# Tuning a nanobody against a Snodgrassella peptidase

The target is a peptidase from Snodgrassella, possibly a single domain of it: MSVIYNQDEEIIAICRHWLEQAVIGLNLCPFARKPYNLKRLRFSISHARHLDAFLEFIEQEIQLLLQTPAHETETTLIIEPSLFTDFETFLDAVTLAEDVLQEIGANGIIQIAPFHPEFQFADEPKDDISNYTNRSPYPILHLIRESSIDQAIAAFPDAATIYERNKALLREMGMEGWTKLAIEYPLQKSK

Our starting nanobody, numbered sequentially rather than by an antibody scheme, is: QVQLQESGGGLVQAGGSLRLSCAASGNTQGIRLMGWYRQAPGKEREFVAGITKRGITSYADSVKGRFTISRDNAKNTVYLQMNSLKPEDTAVYYCAVIFMSMDGSPILSRYWGQGTQVTVSS

Co-folded model of the target and the binder:
């Protein structure tokens, strides 16, 4: 019996491992755990060859999420495995994706959160381990419903401490602990 | 950046009512929840009630059925109607907001008002 191999399946498997071991396993993001555990998190891979095609793909995924009940798809991870290896180029694409939200009237309804292999918080050194809260195996745009954010905050009013807790956890864990999670970074060169 | 103005505290007899209000000003676009915490002498500050901008409410078990939170989004003002007050409700009540900013992932911060004393006499 032949097995159908799919490069997309490998990309999703790598991202799923990261999500399970880091994002959920270390409780780094309060907006991902519930949708993932309830099988309401959609993985979507972009095969766009250039920026304009990517922005059209983003618009299609935003429209799909808006038209889908939250109990079927609460949130979407859009994976772009090729166009945005450079972090600064990725940030430009994120800005344009925010413009797409506004253009179609979804600003205030859908929120975009970026993840990238080279992610760096604005006020952190590049090598600070706190950046790893957002260092995904591939460039990712996370589409989050504003209503889901509000529901999570109402259920956990103490969630306001999670950002500082994440930084402390990662700094105590160190790079040795991170490496033990066995998260792959296929776009990075060997160190 | 976010400034909170509380009012409505005071002294009241057990069984009485008070209404607290808290108005937010400044950079209010990131406010996701407004509400109250309270702190009695010798105790830790505890959550009392909160309301999100979409109107989802949350209450501590000790106040359910007696306290009602509401919000005027046009004024960025939240109200706490406190009925059937008991001596154990005596505390400093702090207006609080949960503010969301974006730097990568959503980052949640909590800002406090100066507090207003509520005293319930027996």
């Amino acid at each position: 019996m032949s097995v159908i191999y799919n490069q997309d399946e490998e990309i999703i498997a790598i991202c799923r491992h990261w999500l399970e071991q880091a994002v959920i396993g270390l409780n780094l993001c309060p907006f991902a755990r519930k949708p993932y555990n309830l099988k309401r998190l959609r993985f979507s891979i972009s095969h766009a060859r250039h920026l304009d095609a990517f922005l059209e793909f983003i618009e299609q995924e935003i429209q799909l999420l808006l038209q889908t009940p939250a109990h079927e798809t609460e949130t979407t991870l859009i994976i772009e495995p090729s166009l945005f290896t450079d972090f600064e180029t990725f940030l430009d694409a994120v800005t344009l994706a925010e413009d797409v939200l506004q253009e179609i009237g979804a600003n205030g309804i859908i929120q975009i959160a970026p993840f990238h292999p080279e992610f760096q918080f604005a006020d952190e050194p590049k090598d600070d381990i706190s950046n790893y809260t957002n260092r995904s195996p591939y460039p990712i745009l996370h589409l989050i419903r504003e209503s889901s954010i509000d529901q999570a905050i109402a259920a956990f009013p103490d969630a306001a401490t999670i950002y500082e807790r994440n930084k402390a956890l990662l700094r105590e864990m160190g790079m040795e602990g991170w490496t033990k999670l066995a998260i792959e970074y296929p776009l990075q060169k060997s160190k | 950046q976010v400034q909170l103005q509380e009012s409505g505290g005071g002294l009241v007899q057990a069984g009485g009512s008070l209404r607290l209000s808290c108005a937010a000003s400044g950079n209010t676009q990131g406010i996701r929840l407004m509400g109250w915490y309270r702190q009695a002498p010798g105790k830790e500050r505890e959550f009392v009630a909160g309301i999100t901008k979409r109107g989802i409410t949350s209450y501590a078990d000790s106040v359910k059925g007696r306290f009602t939170i509401s919000r005027d989004n046009a004024k960025n003002t939240v109200y706490l109607q406190m009925n059937s007050l008991k001596p154990e409700d005596t505390a400093v009540y702090y207006c609080a907001v949960i503010f969301m900013s974006m730097d990568g992932s959503p980052i949640l911060s909590r800002y406090w008002g100066q507090g207003t004393q509520v005293t319930v006499s027996s």

Every structure we discuss, and every gain or loss in affinity, is a computational estimate rather than a measurement.

## 1. D103N

We begin in the nanobody's CDR3 with D103N. The original aspartate rests against F121 in a target loop.

Predicted affinity rises sharply, and this candidate becomes the incumbent, the design to beat. The asparagine keeps that contact and adds hydrogen bonds to the target's A122 backbone, D123 and Y163. The likely reason is that an amide can donate hydrogen bonds, and it removes a negative charge beside the acidic D123.

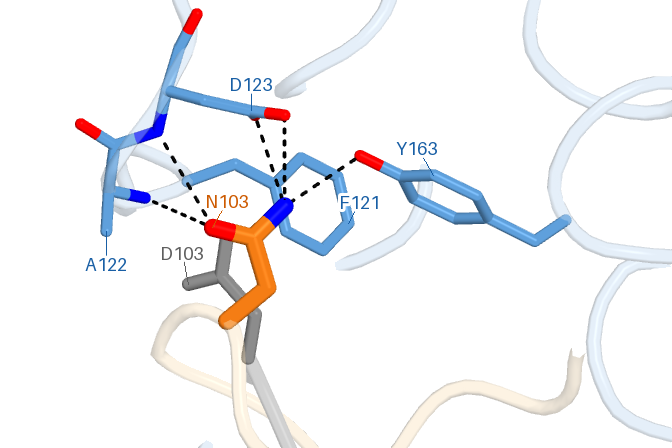
D103N beside target residues F121, A122, D123 and Y163, with the old side chain gray, the new one orange and the target's residues blue. These views use one predicted model apiece and draw its polar contacts as dashes; the text goes by what most predictions agree on, which may be fewer bonds.

## 2. R32Q

Now to CDR1, with R32Q. The arginine forms salt bridges with E146 and D150 on a target helix and leans on I153.

This candidate ranks far worse, so we keep the arginine. No reliable binding arrangement emerges, but we can infer that a shorter, neutral glutamine is a poor partner for this acidic patch.

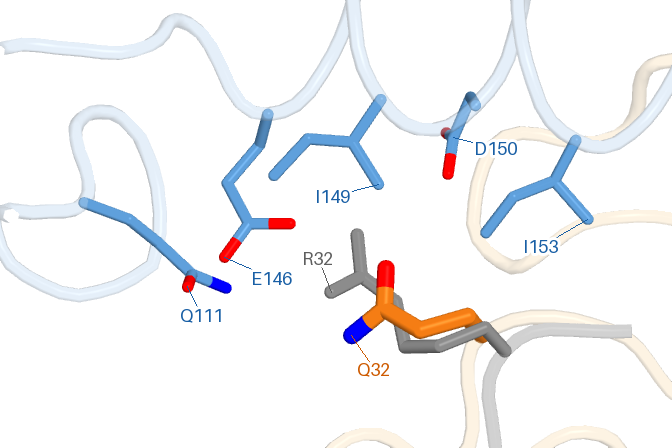
R32Q with target residues E146, D150 and I153.

## 3. L108I

Here is a subtler mutation, L108I. This CDR3 leucine nestles among the target's I153, A159 and A160.

The swap is expected to reduce affinity greatly, and the incumbent stays. The complex cannot be modelled with confidence. Isoleucine is just as hydrophobic but branches closer to the backbone, so shape probably matters here.

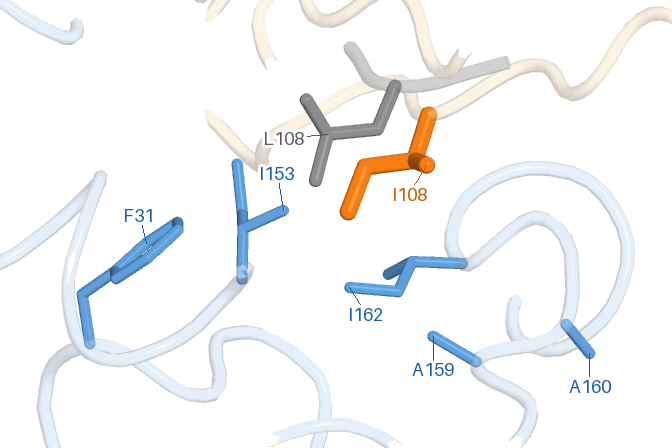
L108I among target residues I153, A159 and A160.

## 4. P106L and R110Q

Next come two CDR3 mutations, P106L and R110Q. The proline lies on the target's strand at Q111 and A113, while the arginine pairs with the target's D158.

Predicted affinity falls, and neither is kept. The leucine retains the proline's partners, but the glutamine trades the salt bridge for contact with target A160. The nanobody's N103 also lets go of target F121 and A122. Lost charge pairing or a disturbed loop could each be responsible.

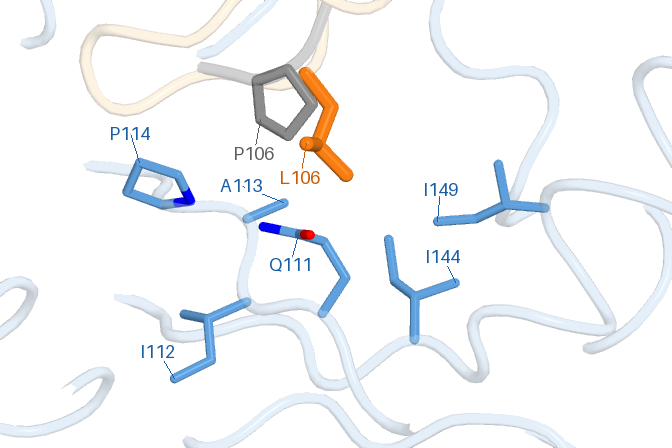
P106L by target residues Q111, I112, A113 and P114.

## 5. S58K and L108I

This candidate combines S58K with L108I. The CDR2 serine hydrogen-bonds to the backbone of target A154, and the leucine meets target I153, A159 and A160.

It ranks far worse, with no dependable model of the complex, and we discard it. Since L108I alone already caused a large predicted loss, we learn little about the lysine.

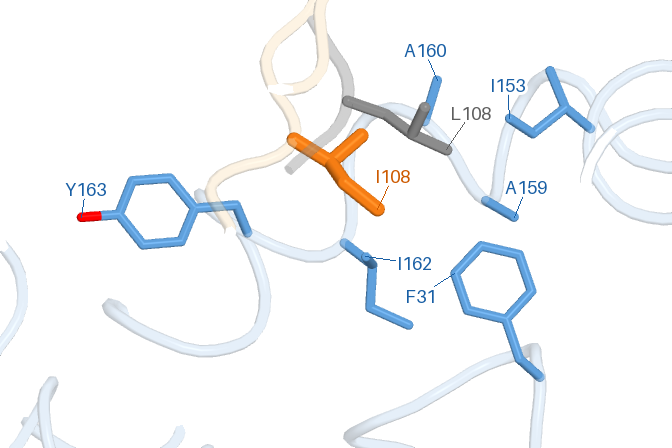
L108I with target residues I153, A159, A160 and Y163.

## 6. L33F and I98L

Consider L33F in CDR1 together with I98L in CDR3. Both original residues touch the target's I153, and the isoleucine also reaches P157 and A160.

Predicted affinity drops steeply, leaving the incumbent in place. The phenylalanine extends to target P157, while the new leucine loses it, and the nanobody's L108 slips off target A160. Perhaps these neighboring side chains no longer fit together, though we cannot yet separate their effects.

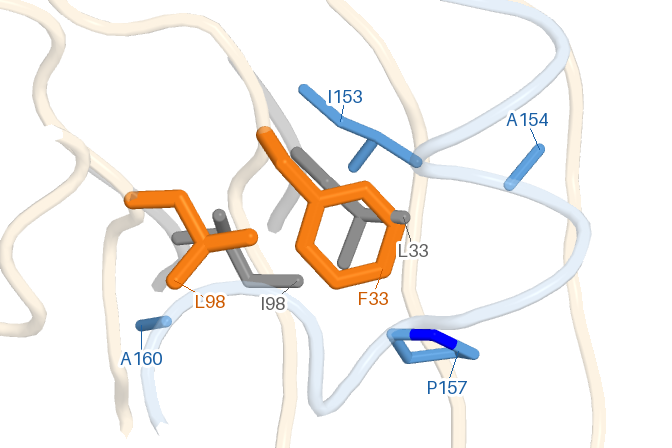
I98L and L33F facing target residues I153, A154, P157 and A160.

## 7. I56V and S109A

We now trim two side chains with I56V and S109A. The CDR2 isoleucine covers D150, Q151 and A154 on the target helix, while the CDR3 serine only grazes target A160.

The pair is expected to reduce affinity substantially and is dropped. Its placement on the target is uncertain. Valine may cover too little of the helix, or the serine may help shape CDR3.

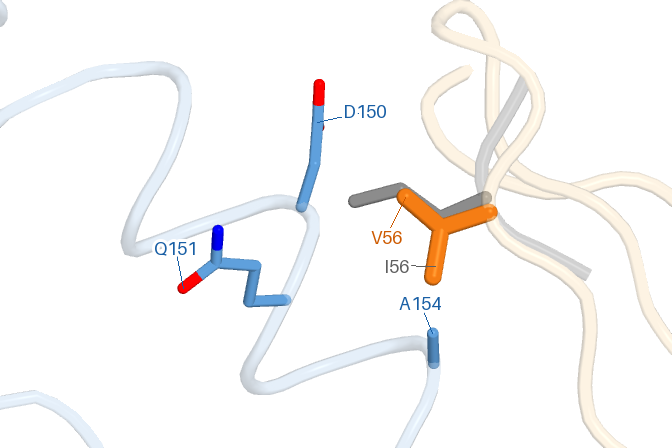
I56V over target residues D150, Q151 and A154.

## 8. L33F and G104R

L33F returns, this time with G104R in CDR3. The leucine contacts target I153, and the glycine just brushes target P114, F119 and A122.

Predicted affinity rises, and both mutations enter the incumbent. The phenylalanine again spans target I153 and P157. The arginine lies along target L91, F119 and A122 and hydrogen-bonds to the Q120 backbone, although the nanobody's N103 gives up some backbone bonding.

Both plausibly fill unused space, but neither is tested alone. The result also makes I98L the stronger suspect in candidate 6.

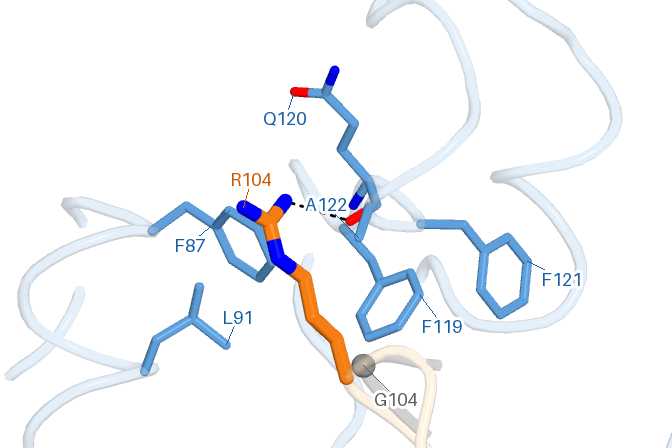
G104R beside target residues L91, F119, Q120 and A122.

## 9. I56T and R110A

Next we take I56T with R110A. The isoleucine sits over target D150, Q151 and A154, and the arginine makes the salt bridge to target D158.

This combination ranks worse, so the incumbent holds. The threonine finds no lasting partner, and the alanine only skims target A160. The nanobody's R54 also loses its hydrogen bond to the backbone of target G108. Reduced helix coverage and the missing salt bridge could both contribute.

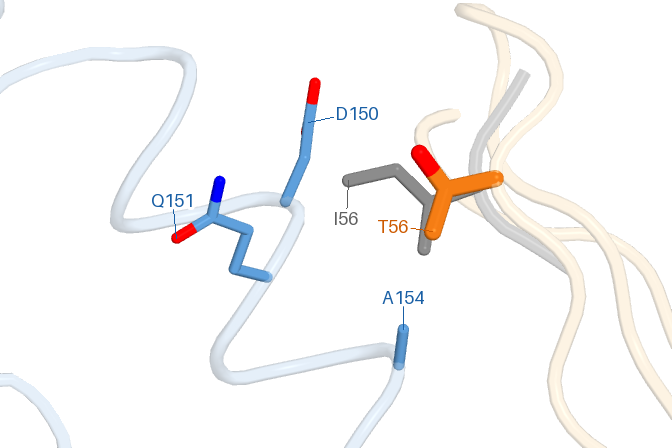
I56T near target residues D150, Q151 and A154.

## 10. P106L

Now we see P106L by itself. Recall that the proline rests on the target's Q111 and A113.

Predicted affinity falls a long way, and the proline stays. Leucine keeps only the A113 contact, and three residues away the nanobody's N103 loses its hold on target F121, A122 and D123. Proline's rigid ring probably holds CDR3 in the shape that the asparagine needs.

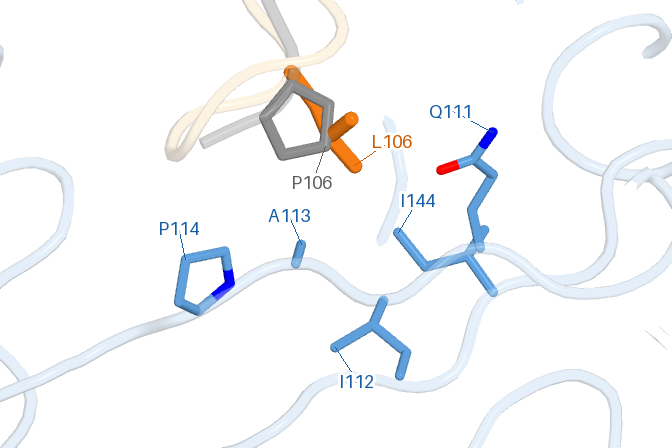
P106L against target residues Q111, A113 and P114.

## 11. S105N

We move next door, to S105N. This serine touches the target's F119 and hydrogen-bonds to its N134.

The candidate ranks far worse and is set aside. Yet the asparagine keeps both interactions and adds contact with target F121. The contacts do not explain the loss, though a larger side chain may strain this spot.

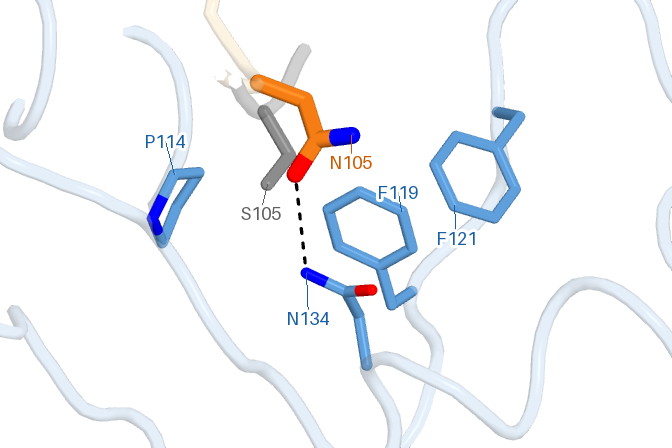
S105N with target residues F119, F121 and N134.

## 12. S58D and R110M

Here we have S58D and R110M. The serine touches target A154 and bonds to its backbone, while the arginine pairs with target D158.

Together they are expected to reduce affinity, and we keep neither. The aspartate, unable to donate the serine's hydrogen bond, hardly reaches A154. The methionine settles against target P157 and A160 but cannot form a salt bridge. Apparently the added hydrophobic contact does not repay the polar losses.

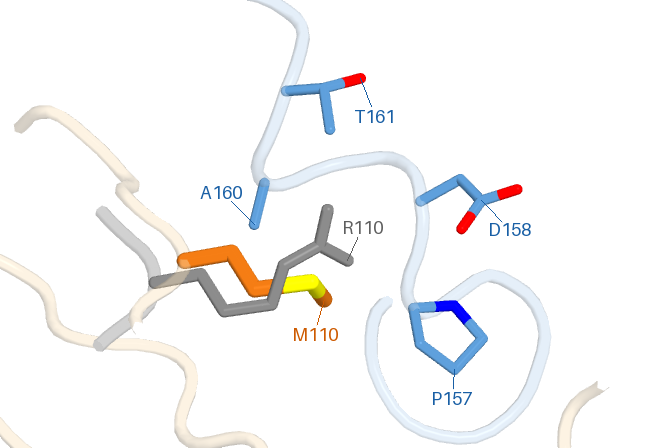
R110M beside target residues P157, D158 and A160.

## 13. P106Y

What about an aromatic ring, with P106Y? Again we replace the proline that meets target Q111 and A113.

Predicted affinity falls heavily, so the incumbent is unchanged. The tyrosine reaches target C29, F31, A113, F115 and I144 and hydrogen-bonds to H142. But, just as with leucine, the nanobody's N103 comes away from target F121, A122 and D123. Preserving the loop's shape seems to matter more than gaining local contacts.

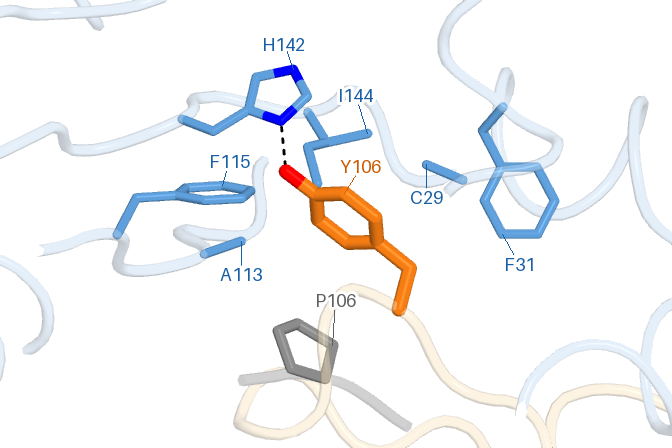
P106Y among target residues C29, F31, A113, F115, H142 and I144, with the old binder overlaid on the new complex.

## 14. R54K and L108N

This candidate carries R54K and L108N. The CDR2 arginine forms a salt bridge with target D150 and bonds to the backbone of target G108. The leucine contacts target I153, A159 and A160.

It ranks far worse and goes no further. With no trustworthy model of the complex, we can only infer a cause. Lysine preserves the charge, so suspicion falls mainly on placing a polar asparagine against a hydrophobic patch.

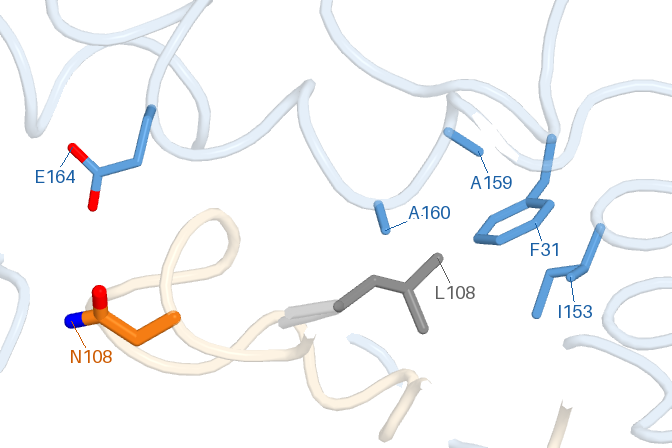
L108N near target residues I153, A159 and A160, with the variant overlaid on the earlier design's complex.

## 15. T52R and S105R

Now two small residues become arginines, through T52R and S105R. The CDR2 threonine sits against target D150 and A154, and the serine engages target F119 and N134.

We see a large fall in predicted affinity and retain the incumbent. The binding geometry is unresolved. Crowding at either site is plausible, and at position 105 it would agree with the asparagine result.

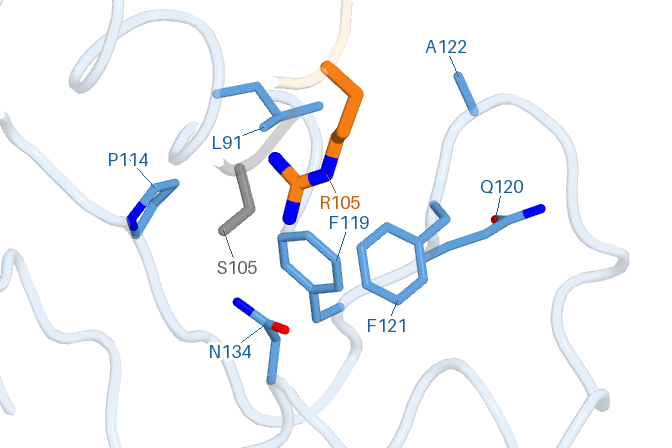
S105R near target residues F119, F121 and N134, with the variant overlaid on the earlier design's complex.

## 16. R54G and M102R

We turn to R54G with M102R. The arginine engages target D150 and the backbone of target G108, while the CDR3 methionine makes only glancing contact with target Q111.

This pair is expected to enhance affinity and becomes the incumbent. The glycine gives up the salt bridge but hydrogen-bonds to D150 through its backbone. The new arginine forms a salt bridge with target E98 and bonds to the backbone of target I112. Positive charge may be more useful there, though we cannot divide the credit.

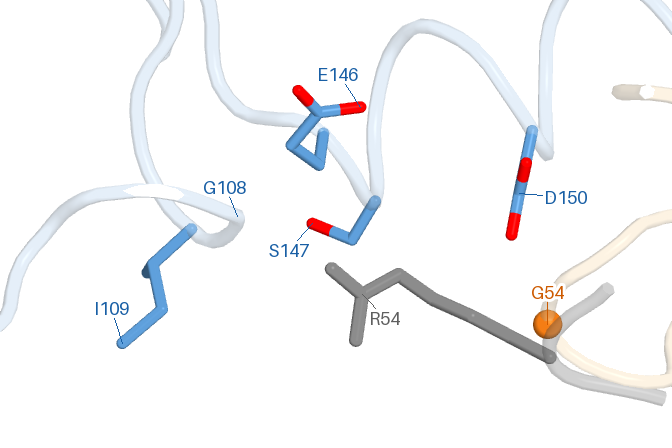
R54G beside target residues G108, E146, S147 and D150.

## 17. M100T and N103Q

Back in CDR3, we have M100T and N103Q. The methionine touches target I149, and the asparagine engages target F121, A122 and D123.

The candidate ranks worse and is not carried forward. The threonine keeps I149 and adds a hydrogen bond to target Q111, but the glutamine leaves the loop for target V94 and T95. Elsewhere, the nanobody's R32 and I98 lose contact with target I153 and P157, respectively. The longer amide may fit poorly, although the threonine could contribute.

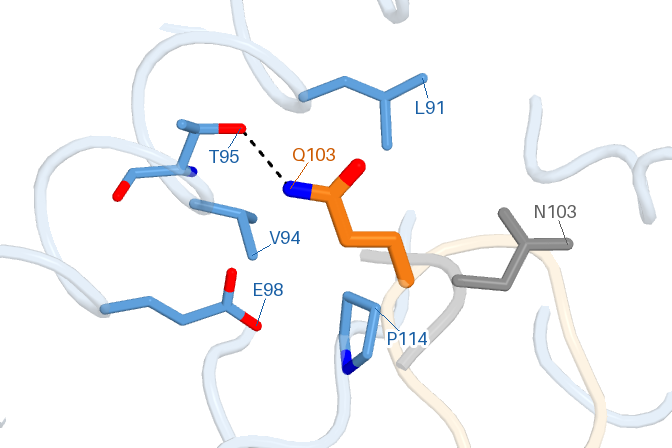
N103Q by target residues L91, V94 and T95, with the old binder overlaid on the new complex.

## 18. N103T

Staying at that position, we try N103T alone. The asparagine rests on target F121 and hydrogen-bonds to D123 and the A122 backbone.

Predicted affinity plunges, and we keep the asparagine. Threonine makes only faint contact with target P114. The nanobody's R102 loses its bond to target I112, and its R104 leaves target L91 and F119. Taken with aspartate and glutamine, this suggests that the site needs both asparagine's length and its amide.

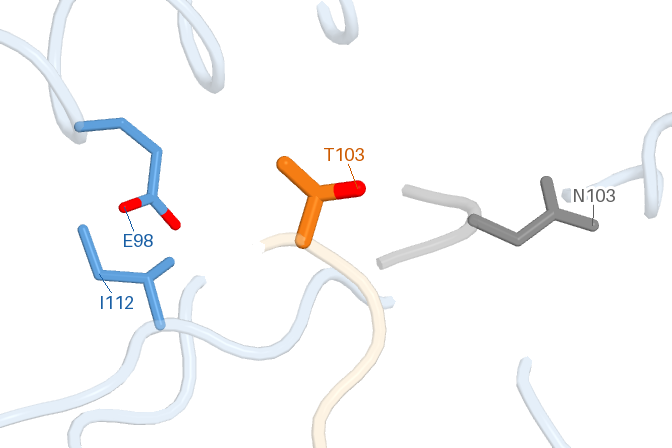
N103T with target residues E98 and I112, with the old binder overlaid on the new complex.

## What this target wants

Our best design is candidate 16, which carries L33F, R54G, M102R, D103N and G104R. It ranks far better than the start, with a confidently predicted interface.

Its sequence is: QVQLQESGGGLVQAGGSLRLSCAASGNTQGIRFMGWYRQAPGKEREFVAGITKGGITSYADSVKGRFTISRDNAKNTVYLQMNSLKPEDTAVYYCAVIFMSRNRSPILSRYWGQGTQVTVSS

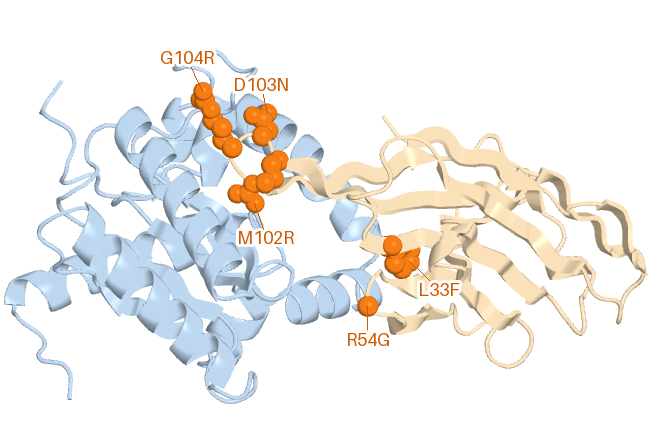
The whole final complex, with the target pale blue, the binder pale orange and side chains that differ from the start as orange spheres.

So what do the predictions favor? First, they favor hydrophobic cover for the target's I153, A154, P157 and A160, supplied by the nanobody's F33, F47, I56, I98 and L108. Shape counts here, since even isoleucine at 108 fares badly.

Second, they favor arginines facing the target's acids: R32 at E146 and D150, R102 at E98, and R110 at D158. Only R32 is tested alone, and the salt bridge from position 54 appears dispensable.

Third, they favor a precisely shaped CDR3 against the target loop from F119 to D123. That means asparagine at 103, the clearest single gain, with a small serine at 105 and proline at 106. A long arginine fits at 104.

The predictions argue against neutralizing R32, enlarging S105, or replacing N103, P106 or L108, and less firmly against shrinking I56 or changing T52, S58, I98 or R110. On this target, extra contacts are a poor bargain when they pull N103 away from its partners.